Client: The target is the transcriptional regulatory protein BasR, from Pseudomonadota: MYLLLVEDDLGLGNVLLKILSRTYRVDWVRNLASAKSHFQAAQYDLILLDLGLPDGDGIDWLLQLRRENADQPILILSARDGLDDRVQGLDTGADDYIVKPFEPEELQARIRVLLRRHQGRQQEICEYGGLSYDQKLDQFYLRGDALNLPQKEAQLLLMLLQSAGNKVHRERLLQRIYGLVNDSESNTLDVHIYALRKIIGKERIETVRGFGYRLVKR

The starting design is a 64-residue minibinder: SEEEFFERLVRLIEAYRNGNRDFDKAEVEEFYRYFYENYDEDDEDDEPARRILKLLEKILKLLQ

A model of the two together, with the target as the first chain:
């Protein structure tokens, strides 16, 4: 599970990074410009978003993400007067919020709830074009027949299924599988995409030239 | 097995990325032939094979 922490306070940011990194992979950024850049370069499972950032209002970015149909859980880190921020954040499509100062254990509990709830929602996207995934059994099916995949090909297919026919950038696929963000010329992905196409049928995965891949129906 | 074939290729690619240049020419030629026989340059869905072939050609030139 991969978290994006957007928090400009060095003290709080360092504490949260230390605590959350015991359980999650965490990127910590201190402004909206960096948050937007990281969000475009990687696929995060949850965003921790402080509203009062040096280069703008976090609510404006949240509204933009929801207009673009981004559905990652967003947990707002709200300043002290949380009642108005709570209503404002929830009206904008945030999933939850927590008011500073907070106990780290409370933050971790809210993160676990949001990640569990989001995993349940992703089961609704686990079927596309005759391909399906049963999360409880950890089992793929193609047109109802059990489909067994090597680990990397299974990870690729799950990401493509969860995107429901939308294009997925090469670097996002690489980052999820290998955690490599700085390698734009990874031929290991090419091998795994090729192998996946041989298993499920070449016509089921479309190359989006200069971008990445997507599932297609039939 | 074909799974073992692709695993060997991934290891070769990772070794190349890590700076290793000491490769068995016959093994590289085996990989090259496999993708060359299945390659359609005009098919955009063959882009992974095209990218793999480009890398293998580079490696073969280094072994000459």
């Amino acid at each position: 599970m991969y978290l994006l922490l957007v928090e400009d306070d060095l003290g709080l940011g360092n504490v949260l990074l230390k605590i959350l990194s015991r359980t999650y992979r965490v990127d910590w950024v201190r402004n909206l410009a960096s948050a937007k850049s990281h969000f475009q370069a990687a696929q995060y499972d949850l965003i921790l978003l402080d509203l009062g950032l040096p280069d703008g209002d976090g609510i404006d970015w949240l509204l933009q993400l929801r207009r673009e149909n981004a559905d990652q859980p967003i947990l707002i880190l709200s300043a002290r007067d949380g009642l108005d921020d709570r209503v404002q954040g929830l009206d904008t499509g945030a999933d939850d919020y927590i008011v500073k100062p907070f106990e780290p254990e409370e933050l971790q509990a809210r993160i676990r709830v949001l990640l569990r709830r989001h995993q349940g929602r992703q089961q609704e996207i686990c079927e596309y074009g005759g391909l399906s995934y049963d999360q409880k059994l950890d089992q793929f099916y193609l047109r109802g027949d059990a489909l067994n995949l090597p680990q990397k090909e299974a990870q690729l297919l799950l990401m493509l299924l969860q995107s429901a026919g939308n294009k997925v950038h090469r670097e996002r696929l690489l980052q999820r599988i290998y955690g490599l963000v700085n390698d734009s010329e990874s031929n290991t992905l090419d091998v795994h995409i090729y192998a996946l196409r041989k298993i499920i049928g070449k016509e089921r995965i479309e190359t989006v030239r200069g971008f990445g891949y997507r599932l297609v129906k039939r | 097995s074909e799974e073992e074939f692709f695993e060997r290729l991934v290891r070769l690619i990772e070794a190349y990325r890590n700076g290793n240049r000491d490769f068995d020419k016959a093994e590289v030629e085996e990989f090259y032939r496999y993708f060359y026989e299945n390659y359609d340059e005009d098919d955009e869905d063959d882009e992974p094979a095209r990218r793999i072939l480009k890398l293998l050609e580079k490696i073969l030139k280094l072994l000459q």

Consultant: All structures and outcomes here come from computation, not from measurement.

Client: In the first trial, would tyrosines in place of the binder's Glu44 and Pro48 be expected to raise or lower binding?

Consultant: Lower it sharply, most likely. Glu44, in a loop, forms a salt bridge with target Arg209, while Pro48 in helix 3 rests against target Asp190, Ile193 and Tyr213. Two bulky rings may not fit, but the variant cannot be placed reliably, so the cause is uncertain. The starting design stays.

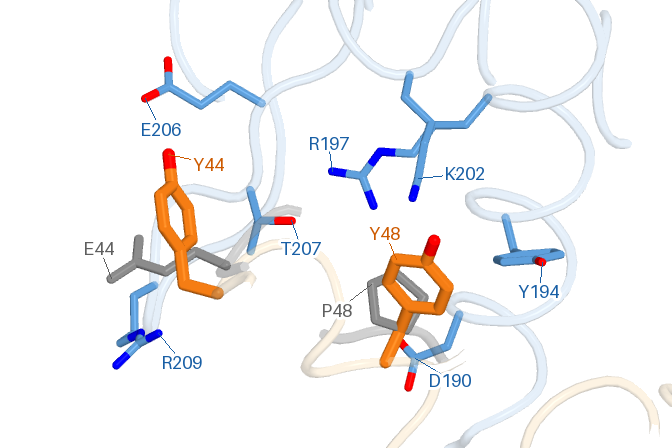
Tyrosines in place of Glu44 and Pro48, with old side chains gray, new ones orange, and target residues including Asp190 and Arg209 blue. In every panel, a dashed line is a polar contact in that particular model; only those that persist from model to model count as bonds in the text.

Client: Could phenylalanine in place of Val10 cost the binder some of its grip?

Consultant: Yes, the predicted grip loosens greatly, and the change is dropped. Val10 in helix 1 lies against target Val191. No dependable binding arrangement emerges with phenylalanine, which suggests that this spot lacks room for a large ring.

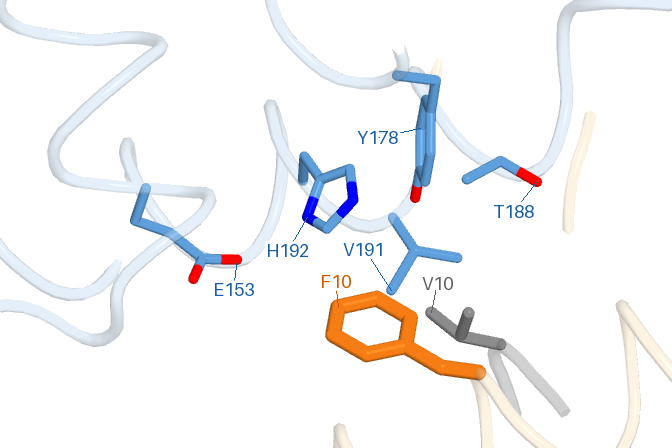
Phenylalanine in place of Val10, with target Thr188, Val191 and His192.

Client: Is the variant with glutamate in place of Arg17 expected to bind worse?

Consultant: No, better, and it becomes the best design so far. Arg17 in helix 1 pairs with target Asp183, whereas glutamate hydrogen-bonds to target Ser186 and the backbone of Asn187. An acceptor probably suits the exposed donors where this target helix begins. The binder's Glu14 also gains a hydrogen bond to target Tyr178, and its Arg51 a salt bridge to target Glu185.

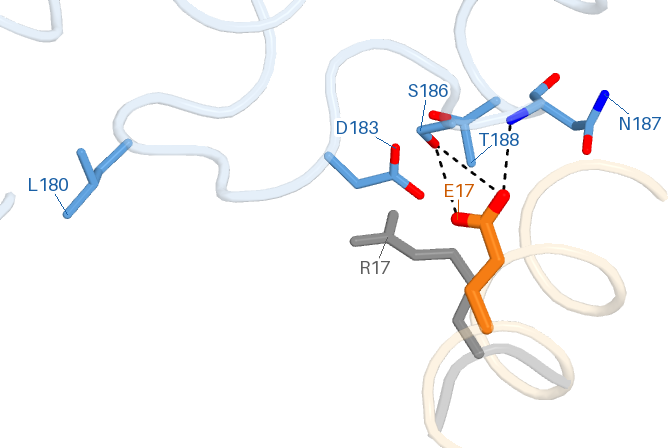
Glutamate in place of Arg17, with target Asp183, Ser186 and Asn187.

Client: How would aspartate in place of Pro48 alter the binder's engagement with the target?

Consultant: It leaves predicted engagement about the same, so proline stays. Aspartate forms a salt bridge with target Arg197 and a hydrogen bond to the backbone of target Tyr194, but gives up proline's contact with target Ile193 and Tyr213. The gains and losses may cancel.

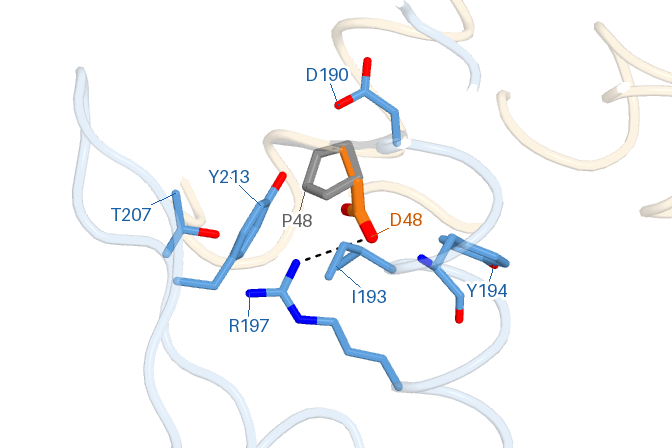
Aspartate in place of Pro48, with target Ile193, Tyr194, Arg197 and Tyr213.

Client: Relative to the best design so far, would alanine in place of Glu37, asparagine in place of Asp45 and isoleucine in place of Ala49 raise or lower predicted binding?

Consultant: Raise it, most likely, and all three are carried forward. Asn45 loses aspartate's salt bridge to target Arg197 but lies against that residue and still hydrogen-bonds to target Thr207. Ile49 offers target Tyr194 more nonpolar surface, and binder Tyr34 gains a hydrogen bond to the same tyrosine. Position 37 has no lasting target contact either way. Snugger packing may explain the gain, though no single change can be credited.

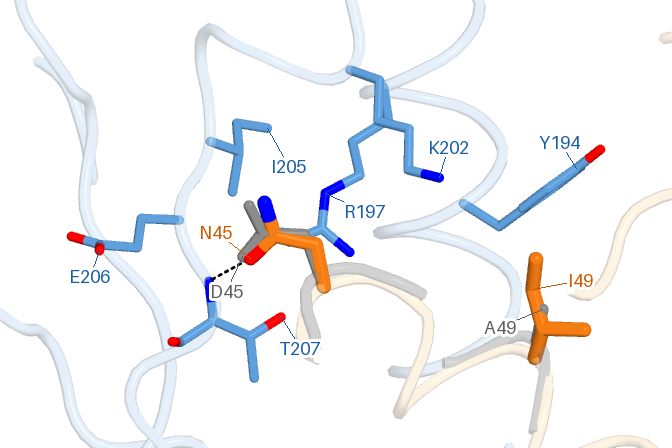
Asparagine in place of Asp45 and isoleucine in place of Ala49, with target Tyr194, Arg197 and Thr207.

Client: Could glutamine in place of Arg51 and arginine in place of Ile52 cost the binder some grip?

Consultant: Yes, the modelled grip loosens drastically, so neither is kept. In helix 3, Arg51 pairs with target Asp190, and Ile52 sits against target Asp190 and Val191. Removing one charge and putting another in a nonpolar spot could both hurt, but there is no reliable complex to confirm it.

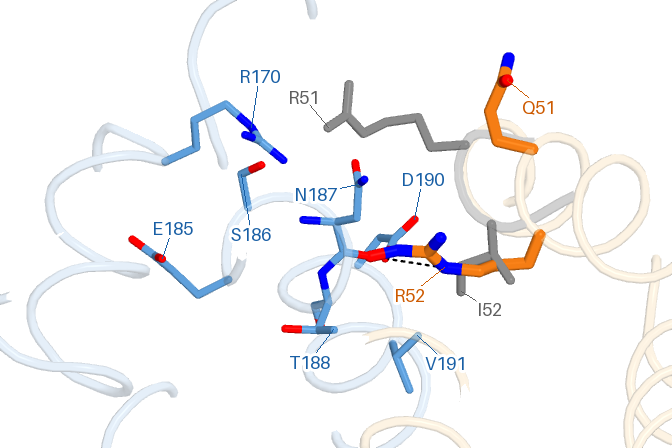
Glutamine in place of Arg51 and arginine in place of Ile52, with target Asp190 and Val191.

Client: Is the variant with serine in place of Glu2 predicted to bind worse?

Consultant: No, about equally, and Glu2 stays. Serine loses the salt bridge to target Lys198 and only grazes it, while binder Phe6 picks up contact with that lysine. This charge pair appears dispensable.

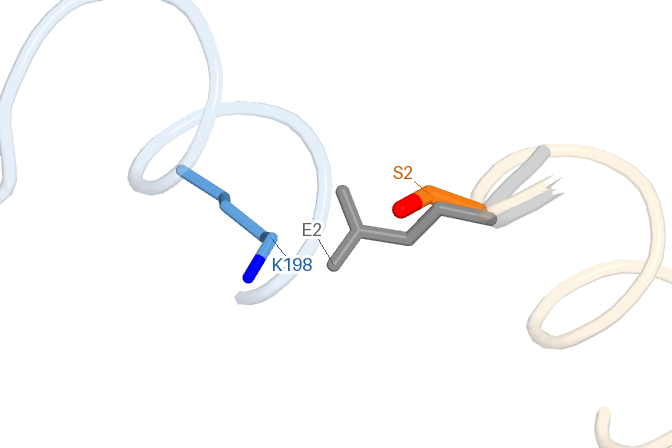
Serine in place of Glu2, with target Lys198.

Client: How would histidine in place of Phe6 and phenylalanine in place of Ile13 affect engagement?

Consultant: They weaken predicted engagement greatly and are discarded. Phe6 in helix 1 covers target Val191, Tyr194 and Ala195. Histidine leaves Tyr194, touching target His192 and hydrogen-bonding to target Glu153. Phe13 trades target Thr188 for Val191, and binder Glu3 loses target Pro150. A polar ring may suit the nonpolar patch poorly, although either change could be responsible.

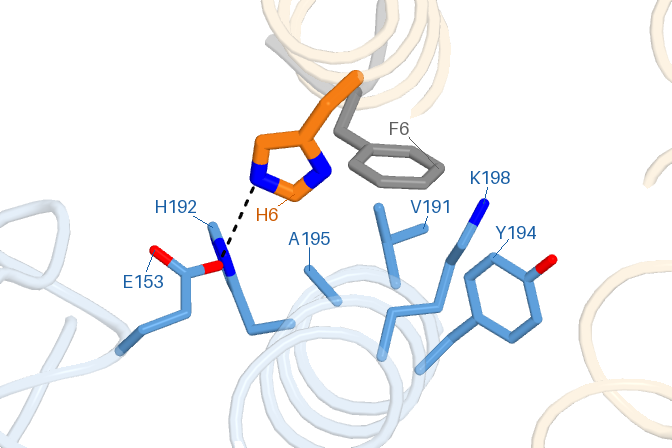
Histidine in place of Phe6, with target Glu153, Val191, His192 and Tyr194.

Client: Would aspartate in place of Glu47 and asparagine in place of Arg51 be expected to raise or lower binding?

Consultant: Lower it, most likely, so the pair is set aside. Either acid at position 47 touches target Thr207. Asn51 escapes the like charge of target Arg170, but reduces the salt bridge with target Asp190 to a hydrogen bond and loses the bond to the backbone of target Glu185. Arginine's length and charge may be what is missed.

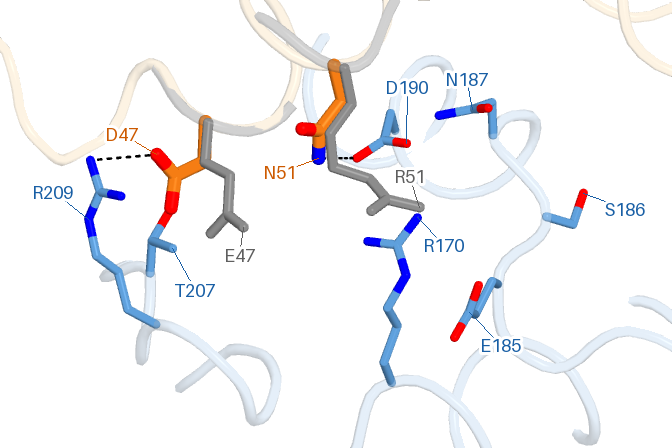
Aspartate in place of Glu47 and asparagine in place of Arg51, with target Glu185, Asp190 and Thr207.

Client: Could alanine in place of Glu3, serine in place of Phe6 and glutamate in place of Asp46 cost some grip?

Consultant: Yes, the computed grip becomes far looser, and none is kept. Ala3 loses target Pro150, Ser6 merely brushes the patch that phenylalanine covers, and the salt bridges from binder positions 43 and 46 to target Lys202 disappear. Both packing and charge pairing suffer, so the blame cannot be divided.

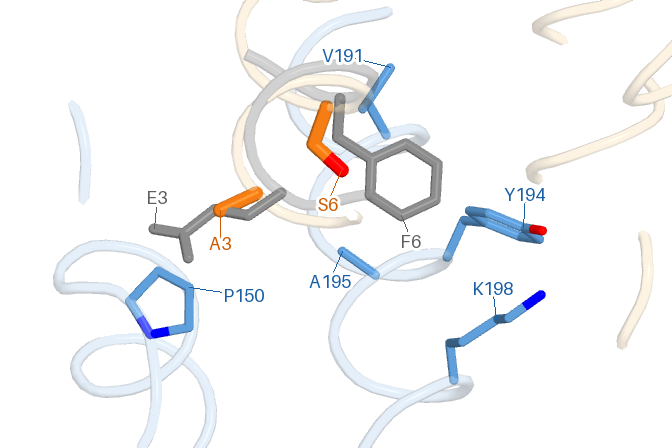
Alanine in place of Glu3 and serine in place of Phe6, with target Pro150, Val191 and Ala195.

Client: Is the variant with tyrosines in place of Asn45 and Arg51 expected to bind worse?

Consultant: Yes, far worse, and both are dropped. Tyr45 reaches target Lys202 and Glu203 but loses the hydrogen bonds to target Thr207. Tyr51 still touches target Asp190, without a salt bridge, and binder Asp46 loses its pairing with Lys202. Bulk seems a poor substitute for these polar links.

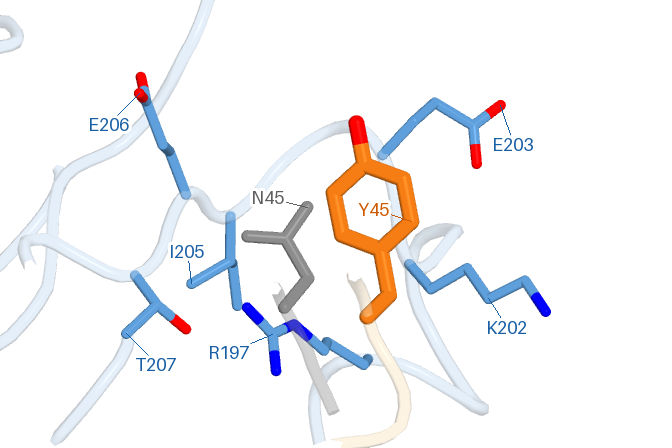
Tyrosine in place of Asn45, with target Arg197, Lys202, Glu203 and Thr207.

Client: What would aspartates in place of Glu47 and Pro48 do to engagement?

Consultant: They strengthen predicted engagement, giving a new best design so far. Asp47 keeps the contact with target Thr207. Asp48 leaves target Tyr213 but touches target Ile193, bonds to the backbone of Tyr194 and pairs with Arg197. Binder Glu44 also gains a salt bridge to target Arg209, so acids seem to suit this basic region. Since Asp48 alone makes little difference in the earlier trial, the gain may depend on Asp47 or on the changes adopted in between.

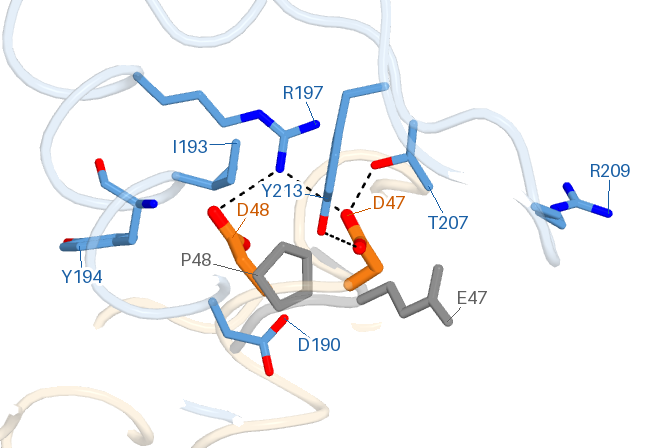
Aspartates in place of Glu47 and Pro48, with target Tyr194, Arg197, Thr207 and Arg209.

Client: Would tyrosine in place of Glu17, serine in place of Ile49 and threonine in place of Arg51 raise or lower predicted binding?

Consultant: Lower it substantially, most likely, so none goes forward. Tyr17 loses the hydrogen bonds to target Ser186 and Asn187, Ser49 hardly reaches target Tyr194, and Thr51 lacks arginine's salt bridge, now with target Glu185. New helix 1 contacts with target Ser184 and Thr188 apparently cannot compensate.

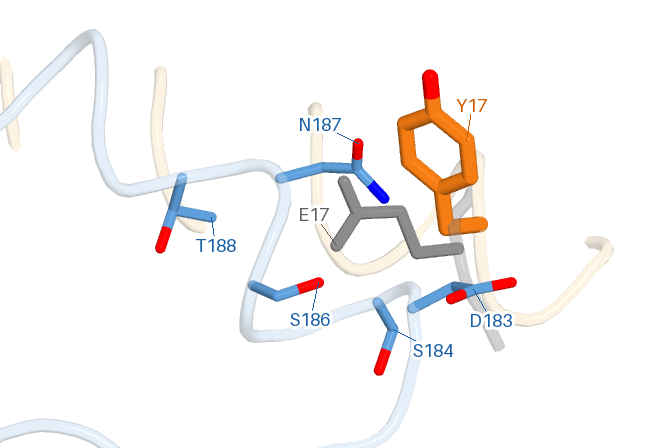
Tyrosine in place of Glu17, with target Ser184, Ser186 and Asn187.

Client: Could aspartate in place of Glu2 cost the binder some grip?

Consultant: No, the modelled grip stays about as before, and Glu2 remains. The shorter acid still pairs with target Lys198, which binder Phe6 now touches too, while binder Glu44 loses its bridge to target Arg209. Position 2 again looks tolerant.

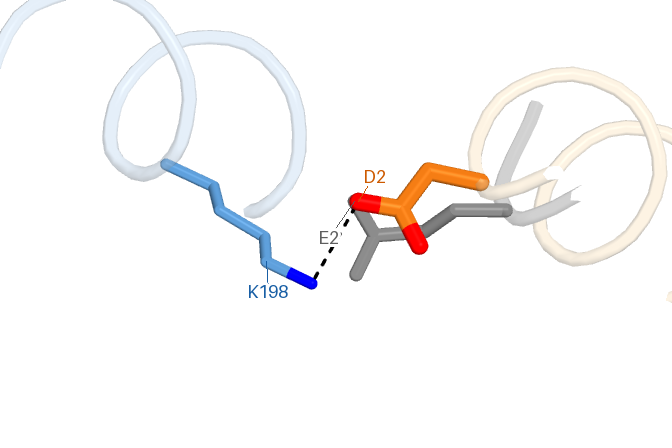
Aspartate in place of Glu2, with target Lys198.

Client: With histidine in place of Glu2, glutamate in place of Ile13 and glycine in place of Glu17, is the design predicted to bind worse?

Consultant: Yes, much worse, and all are discarded. His2 loses target Lys198, and Gly17 has no side chain to bond with target Ser186 and Asn187. Glu13 adds hydrogen bonds to target Thr188, which isoleucine only rests against, yet binder Val10 parts from target Val191. Given the tolerance at position 2, the other changes are the likelier causes.

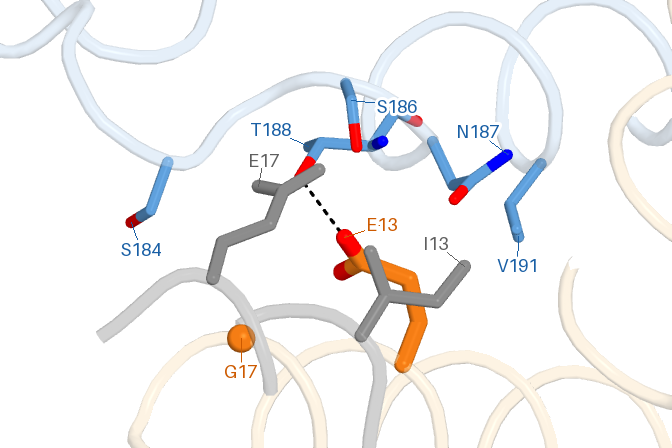
Glutamate in place of Ile13 and glycine in place of Glu17, with target Ser186, Asn187 and Thr188.

Client: How would tyrosine in place of Glu3 affect engagement?

Consultant: It leaves computed engagement essentially unchanged, so Glu3 stays. Both side chains lie against target Pro150, a contact that apparently needs no charge.

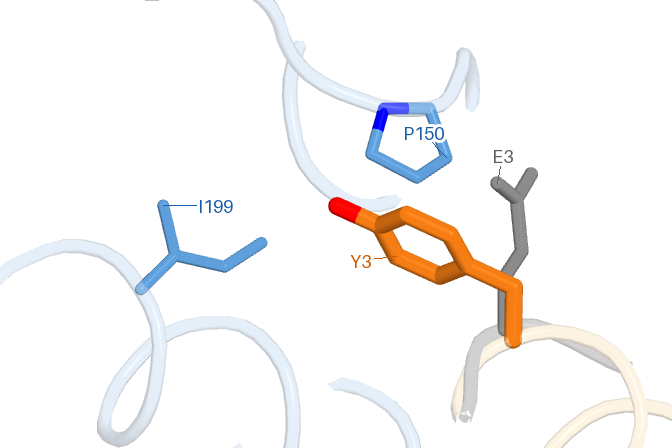
Tyrosine in place of Glu3, with target Pro150 and Ile199.

Client: Would methionine in place of Phe6 and tyrosine in place of Val10 be expected to raise or lower binding?

Consultant: Lower it, most likely, and neither is adopted. Met6 keeps target Tyr194 but loses Val191 and Ala195, while Tyr10 lies against target Thr188 and His192 instead of Val191. Both positions leave that nonpolar residue, which plausibly explains the decline.

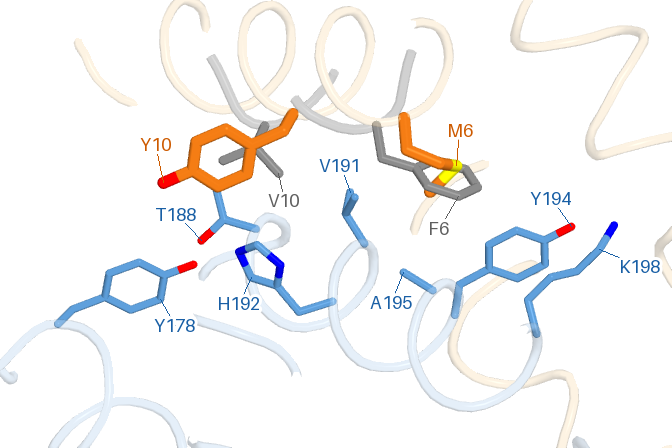
Methionine in place of Phe6 and tyrosine in place of Val10, with target Thr188, Val191, His192 and Tyr194.

Client: Could serine in place of Val10 and threonine in place of Glu17 cost some grip?

Consultant: Yes, the predicted grip loosens severely, and both are dropped. Ser10 loses target Val191 and only skims Thr188 and His192. Thr17 touches target Glu185 but makes none of glutamate's hydrogen bonds. Either loss could matter.

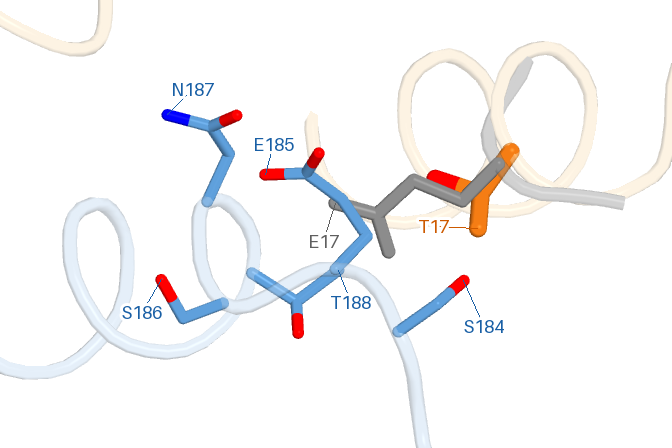
Threonine in place of Glu17, with target Glu185, Ser186 and Asn187.

Client: Which design is best overall?

Consultant: This one: SEEEFFERLVRLIEAYENGNRDFDKAEVEEFYRYFYANYDEDDENDDDIRRILKLLEKILKLLQ

It carries glutamate in place of Arg17, alanine in place of Glu37, asparagine in place of Asp45, aspartates in place of Glu47 and Pro48, and isoleucine in place of Ala49. It is predicted to bind far better than the start, and its interface is modelled with confidence.

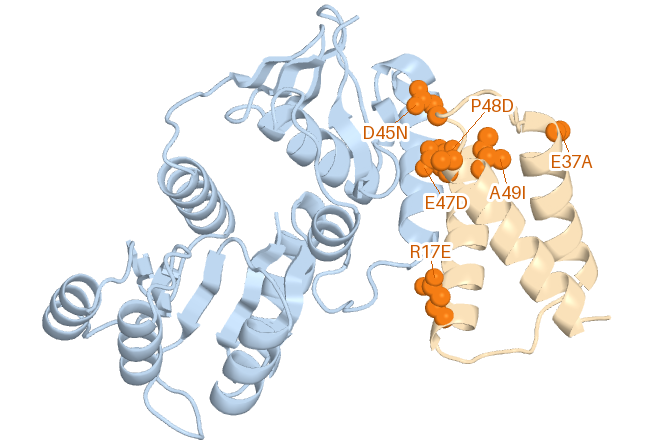
The whole final complex, with the target pale blue, the binder pale orange and side chains that differ from the start as orange spheres.

Client: What does this target want from a binder?

Consultant: The predictions favor nonpolar cover over target Val191, Tyr194 and Ala195, supplied by the binder's Phe6, Leu9, Val10, Tyr34, Phe35, Ile49 and Ile52, with its Ile13 against target Asn187 and Thr188. Size seems to matter, since phenylalanine in place of Val10 is enough to do great harm.

Around that patch they favor specific polar partners. Binder Glu17, bonding to target Ser186 and Asn187, is the only change shown to help by itself. Binder Arg51 offers a long, positive side chain near target Glu185 and Asp190, and every variant replacing it fares worse, though always alongside other changes. The binder's mostly acidic stretch from Asp43 to Asp48 complements target Arg197, Lys202 and Arg209, with its Asn45 bonding to the backbone of target Thr207.

Binder positions 2 and 3 tolerate the single changes tried. On the less certain evidence of combined changes, the predictions favor avoiding small or polar residues at 6, 10 and 49, charges at 13 and 52, and bulky rings at 13, 17, 44, 45, 48 and 51.